Minibinder recognition of a STAS/SEC14 domain-containing protein

A helical methionine stood out at the binding site of this target, a STAS/SEC14 domain-containing protein from Cytophagales. Both helices and the first strand of the 64-residue starting binder converged on it. All structures and binding outcomes described here came from computation, and none was measured.

Target sequence: MSAALQDIVDLSFRDDLGLLFSRWLRQVDDAEVRQGYEASLALAAPRRARYWLLDMRRRGMVSTAATRWVMEAFLPRLVATLSGHVYLAYLISPAHESELPSVVSNAPPADDRCRVQVFTDEPSAMQWLAHNRQLNLPHAQSTPTTTGT

Starting binder: MSKEKIEQMVQALMLALQYTNITIDFYREGDTLHVVAERRNENGEEEVIHELTMPYEDWMKGAQ

Predicted complex (target, then binder):
């Protein structure tokens, strides 16, 4: 696992940004998809990292079976492990991407959430993660600041 | 978890990972998991393109 992991993903966490970076280094098979995602979660769990940039530009597309595993096993484990609101920004290489406005979700209040958004440039992905992180900071959510005057 | 709902979730995720104008949201509301994919069209309007629900505990069985 560890040797294959070193050439599958380059993982880091930026404390100052509150962001986990999961940078996939090459094309992978289904077992390697599982290894890379689990390694990313292993880094995230002790740090309570809920804002991930997943750089898939070198990895590319994966099989339907790998995608099914993400839906059925990984995402439930991710949500169970981190709880709260999790944001996954996927960075992809566009072949023929048209420029469309970014999506702004007005999702209802929820106990636990995992939201997935795709980007073709890293600054946009980082801005989306930073924006959502700022919205979820405790003082931004429910501070009674008006009583201090 | 029904096989049909699992396949719908897989199709929604595969679609969302291909296009920058699509989001997918997995959220808990009480004992229910909601999976919602939305698309933003050329006019900036958002529309739901996939929506399904299942018992939250059924989805959580995959965590183990």
């Amino acid at each position: 696992m560890s040797a294959a992991l070193q050439d599958i993903v380059d993982l880091s966490f930026r404390d100052d940004l509150g962001l986990l970076f999961s940078r996939w280094l090459r094309q992978v098979d289904d077992a390697e998809v599982r290894q890379g995602y689990e390694a990313s979660l292993a880094l995230a769990a002790p740090r309570r990292a809920r804002y991930w940039l997943l750089d898939m530009r070198r990895r590319g597309m994966v099989s339907t079976a790998a995608t099914r595993w993400v839906m059925e096993a990984f995402l439930p484990r991710l949500v169970a492990t981190l709880s709260g609101h999790v944001y996954l920004a996927y960075l992809i290489s566009p072949a023929h991407e048209s420029e469309l406005p970014s999506v702004v979700s007005n999702a209802p209040p929820a106990d636990d959430r995992c939201r997935v958004q795709v980007f073709t440039d890293e600054p946009s992905a980082m801005q989306w993660l930073a924006h959502n992180r700022q919205l979820n900071l405790p003082h931004a959510q429910s501070t009674p600041t008006t009583t201090g005057t | 978890m029904s096989k049909e709902k699992i396949e719908q979730m897989v199709q929604a995720l595969m679609l969302a990972l291909q296009y920058t104008n699509i989001t997918i949201d997995f959220y808990r509301e009480g004992d229910t998991l909601h999976v919602v994919a939305e698309r933003r069209n050329e006019n900036g309007e958002e529309e739901v393109i996939h929506e399904l629900t299942m018992p939250y505990e059924d989805w959580m069985k995959g965590a183990q």

That methionine was target M71. Nearby, the binder's first strand paired with the target's strand around C114 and V116. Each candidate was compared with the parent sequence, the best design up to that point, and all mutations were in the binder.

1. R28P replaced a first-strand arginine whose backbone hydrogen-bonded to target D111 and D112. The mutation was predicted to be severely damaging. Proline touched target D111 and R113, but the hydrogen bonds were gone. Lacking an amide hydrogen, it probably could not continue the strand pairing.

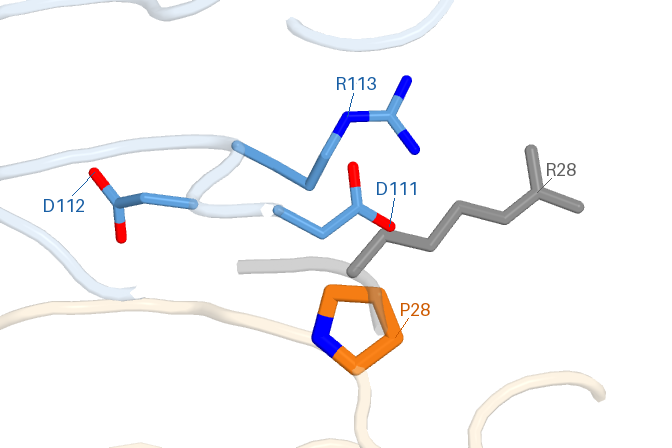
R28P beside target D111, D112 and R113, with the old side chain gray, the new one orange and target residues blue. Dashes in these pictures mark polar contacts in a single prediction; the description keeps to bonds found in a majority of the models.

2. R28Q altered the same partner of target D111 and D112, and ranked worse. Glutamine kept the backbone bond to D111, lost that to D112 and touched target R113. An ordinary backbone may explain why it fared better than proline, while both gave up a positive charge near the target's aspartates.

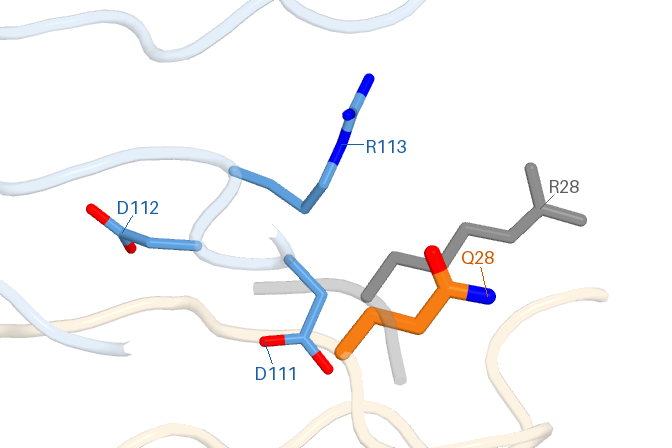
R28Q with target D111, D112 and R113.

3. M14I and L17Y changed first-helix residues that lay against target T64 and T67, and target Y90, respectively. The pair was predicted to destabilize the complex. Isoleucine retained only T67, while tyrosine hydrogen-bonded to target Y37 and Y90. Those bonds apparently did not offset the costs, which could have come from either mutation.

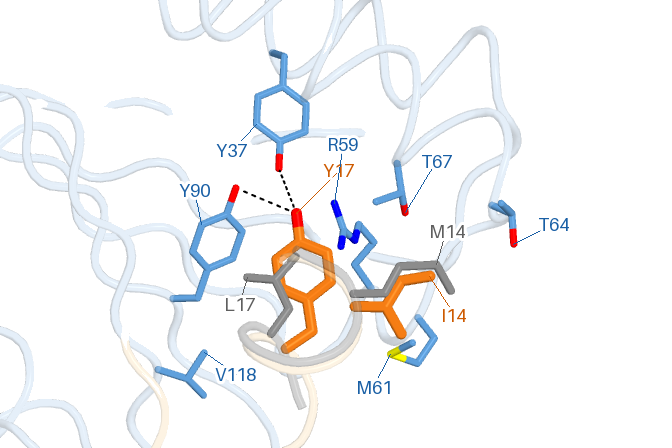
M14I and L17Y near target Y37, T64, T67 and Y90.

4. D25T removed a first-strand aspartate that formed salt bridges with target R113 and R115. It was predicted to be harmful. Threonine hydrogen-bonded to R115, but a neutral hydroxyl was probably a poor substitute for a carboxylate between arginines.

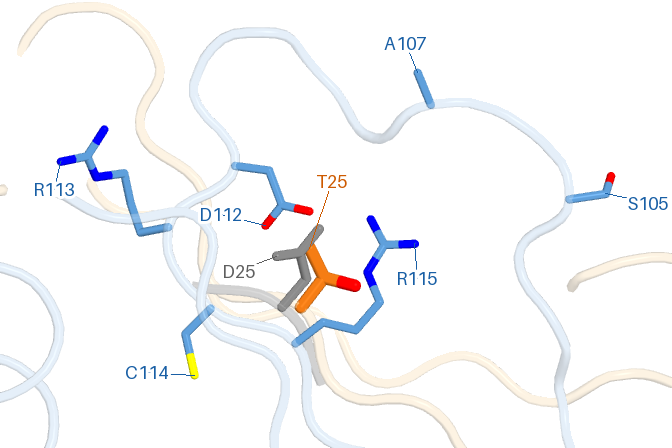
D25T with target R113 and R115.

5. M14Y, on its own, replaced the methionine resting against target T64 and T67. This candidate ranked worse. The tyrosine met target M61 instead, suggesting that a rigid ring could not settle where the flexible chain had.

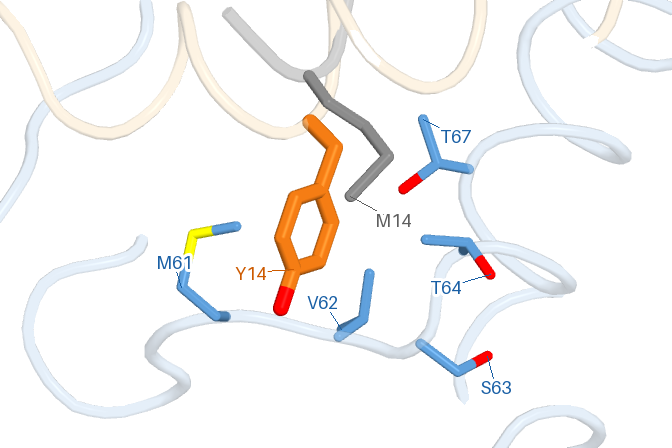
M14Y among target M61, T64 and T67.

6. D25S exchanged the aspartate paired with target R113 and R115 for serine. The prediction was a strong destabilization of the complex. Like threonine, serine offered R115 only a hydrogen bond, and binder Y27 also lost contact with target A110 and R113. The missing charge was again the likely cause.

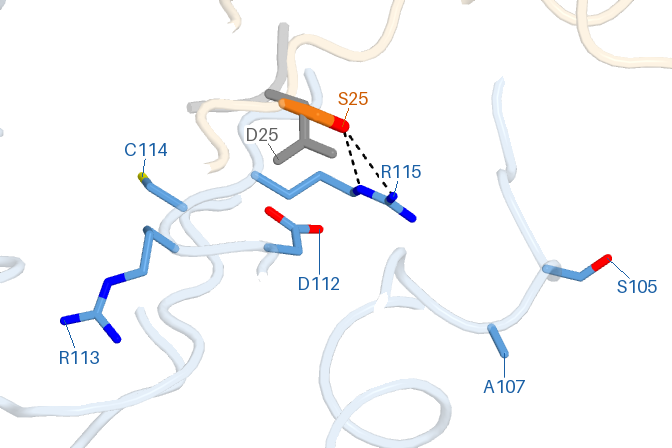
D25S with target R113 and R115.

7. L13N and L17Y replaced the helical leucines touching target T67 and M71, and target Y90, respectively. Together they were predicted to be damaging. Both new residues kept those partners, though this time the tyrosine made no hydrogen bonds to the target. A polar amide may have suited M71 poorly, but neither mutation was tested alone.

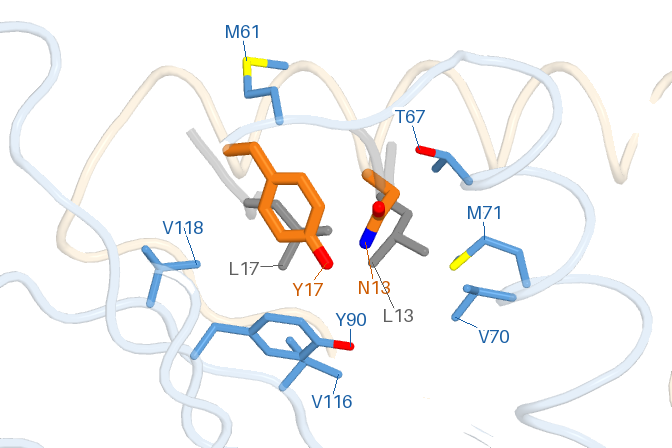
L13N and L17Y near target T67, M71 and Y90.

8. A63G trimmed a second-helix alanine that touched target P76 and R77 and hydrogen-bonded to R77 through its backbone. It was predicted to be tolerated, ranking about level with the parent sequence, and was not kept. Glycine preserved the hydrogen bond alone, so the methyl group seemed to add little.

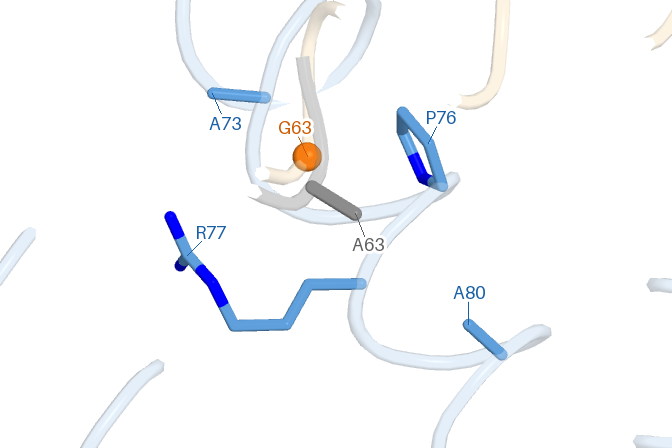
A63G beside target P76 and R77.

9. L17I and D25Q changed the leucine against target Y90 and the aspartate bridging target R113 and R115. The candidate ranked far worse. Isoleucine left Y90 and merely grazed target M61, I92 and V118. Glutamine hydrogen-bonded to target S105 and touched R115 without a salt bridge. The result fitted the earlier losses of charge at position 25, although isoleucine may have contributed.

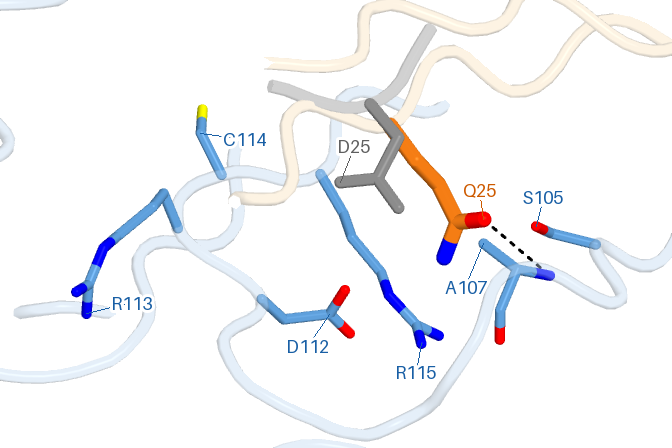
D25Q with target S105, R113 and R115.

10. L13F enlarged the first-helix residue lying against target T67 and M71. It was predicted to stabilize the complex, and the candidate became the parent sequence. Phenylalanine kept both partners and also reached target Y90 and V116. The ring probably filled hydrophobic space between the target's helix and sheet that leucine had left open.

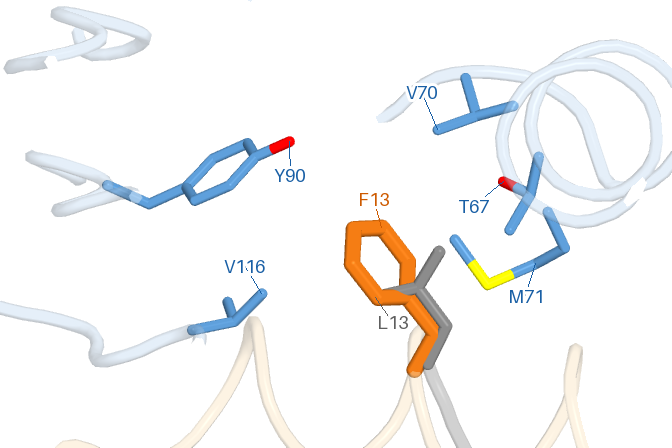
L13F among target T67, M71, Y90 and V116.

11. I24V and M60V shortened a strand residue that touched and backbone-paired with target V116, and a second-helix residue resting on target P76. The combination was predicted to be harmful. V24 retained only the backbone bond, V60 scarcely reached P76, and binder F13 lost target Y90. Reduced nonpolar contact at either site could have been responsible.

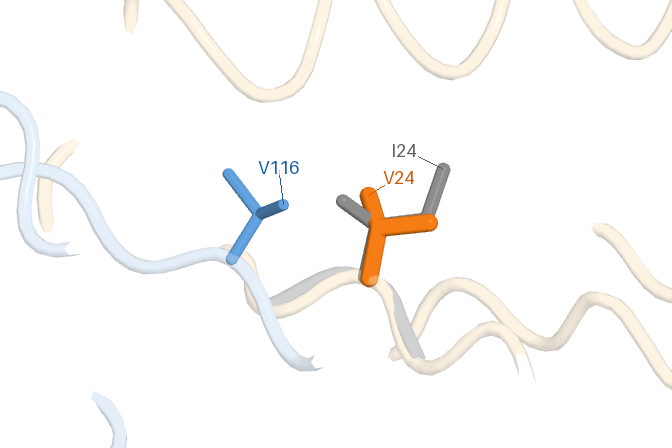
I24V beside target V116.

12. Q18E put a charge on a first-helix residue that, in this parent sequence, only brushed target I92. It ranked worse. Glutamate lay loosely near target M61, I92, P94 and H96 and formed no salt bridge. An unpaired charge may have been costly in these largely nonpolar surroundings.

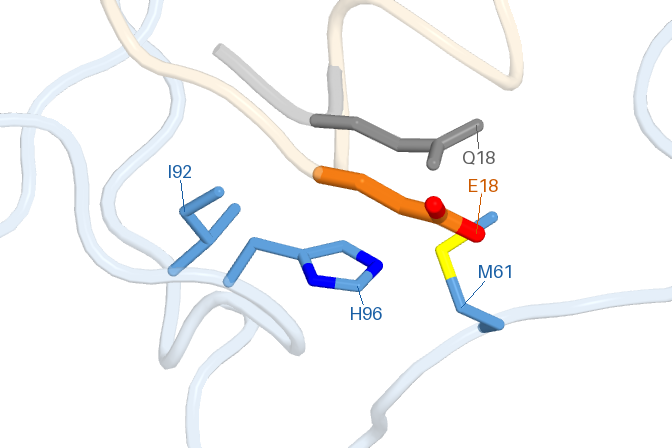
Q18E near target M61, I92 and H96.

13. I6L and V10I altered the first helix where I6 met target R68 and E72, and V10 met target T67, R68 and M71. These conservative mutations were predicted to be highly damaging. I10 kept the same partners, but L6 only skimmed E72, and binder F13 lost target Y90. The helix may have been sensitive to side-chain shape at either position.

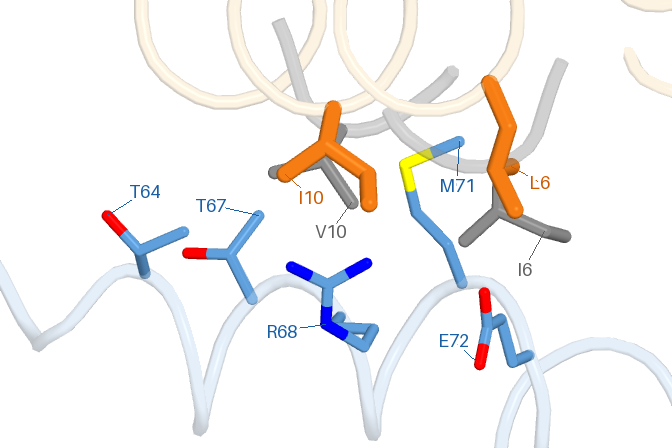
I6L and V10I along target T67, R68, M71 and E72.

14. R40Y replaced a second-strand arginine that touched V103 in a target loop. Destabilization of the complex was predicted. Tyrosine lay against target P101 and S102 instead, an exchange of contacts that did not clearly explain the result.

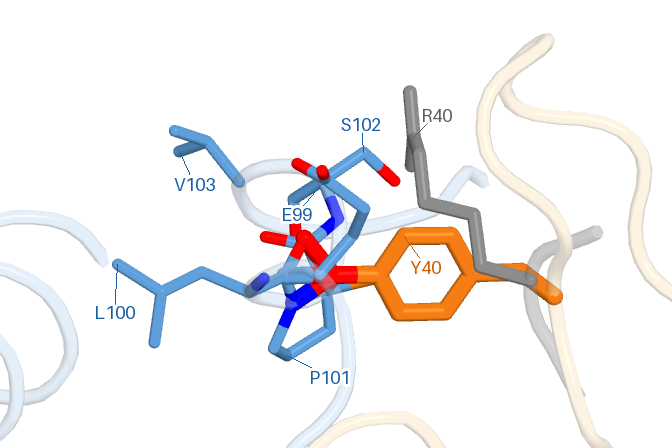
R40Y with target P101, S102 and V103.

15. T20I was combined with M60V. The loop residue T20 had touched target V118 and F119 and made a backbone hydrogen bond to target Q117, while M60 had rested on target P76. The candidate ranked much worse. I20 traded those partners for target S98 and T120, and V60 again hardly met P76. Dislodging the loop from the target's strand was a plausible cause, though neither mutation was isolated.

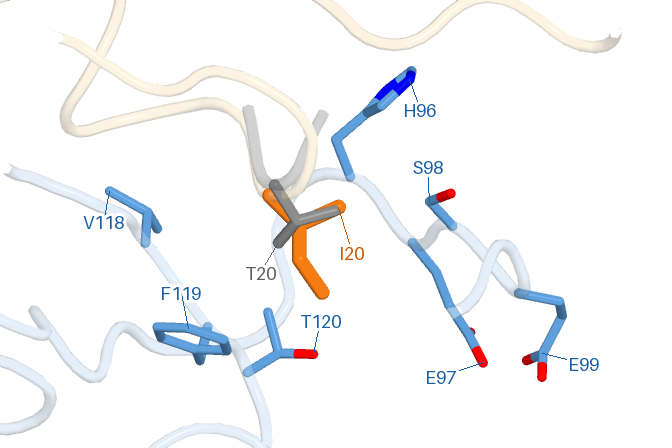
T20I near target S98, V118, F119 and T120.

16. I22H changed a first-strand residue only lightly in contact with target V116 and Q117. It was predicted to be harmful. Histidine just brushed target V103, while binder I6 lost target R68 and E72 and binder F13 lost target Y90. The effect may therefore have been indirect, through the seating of the first helix.

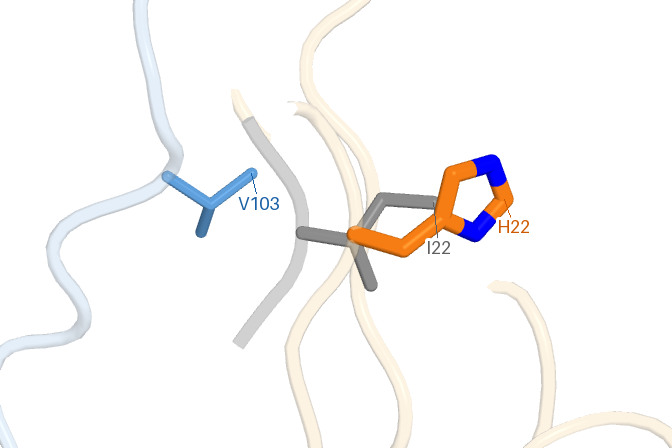
I22H near target V103.

17. L17M and T23V replaced the leucine against target Y90 and a strand threonine that grazed target S102, V116 and Q117. The pair was predicted to be advantageous, and both were carried forward. Methionine kept Y90 and added target V118, while valine fitted against target V103, R115 and Q117. Methionine's reach and valine's nonpolar, strand-favoring shape could each have helped, and their shares were not separated.

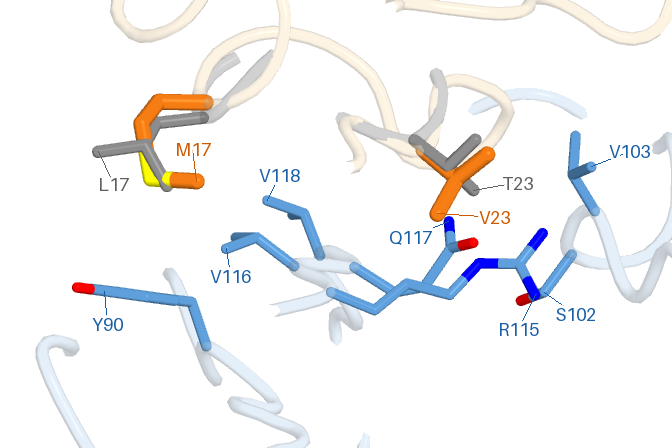
L17M and T23V with target Y90, V103, R115, Q117 and V118.

The best design overall carried L13F, L17M and T23V. It ranked far better than the starting binder, and its interface was modelled with confidence.

Final binder: MSKEKIEQMVQAFMLAMQYTNIVIDFYREGDTLHVVAERRNENGEEEVIHELTMPYEDWMKGAQ

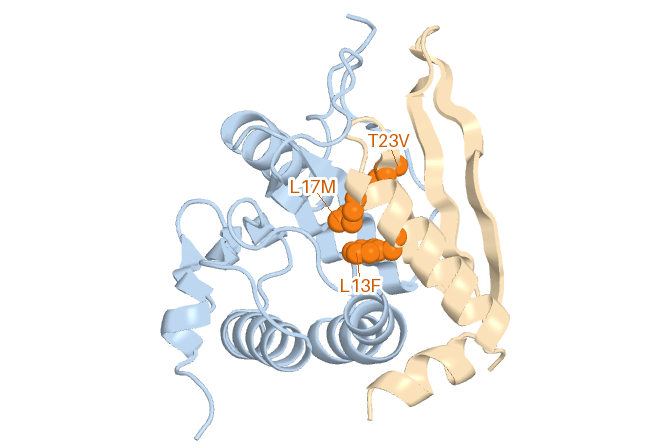
The final complex, with the target pale blue, the binder pale orange and side chains that differ from the start as orange spheres.

The predictions favored a binder that combined hydrophobic filling with strand pairing. In the first helix, they favored phenylalanine at position 13, spanning target T67, M71, Y90 and V116, and flexible methionine over tyrosine at 14. Methionine at 17 and valine at 23 were favored as a pair. Along the first strand, binder I24, F26 and R28 paired their backbones with target V116, C114 and D112. Position 25 preferred a negative charge facing the target's arginines, and position 28 preferred arginine. Binder W59 and M60 covered the area around target P76, although W59 was never varied, and the side chain at 63 mattered little.

The predictions argued against proline at 28, neutral residues at 25, histidine at 22, glutamate at 18 and tyrosine at 40. With less certainty, since these mutations came only in pairs, they also discouraged reshaping I6, V10 or T20, shortening I24 or M60, and placing asparagine at 13 or tyrosine or isoleucine at 17.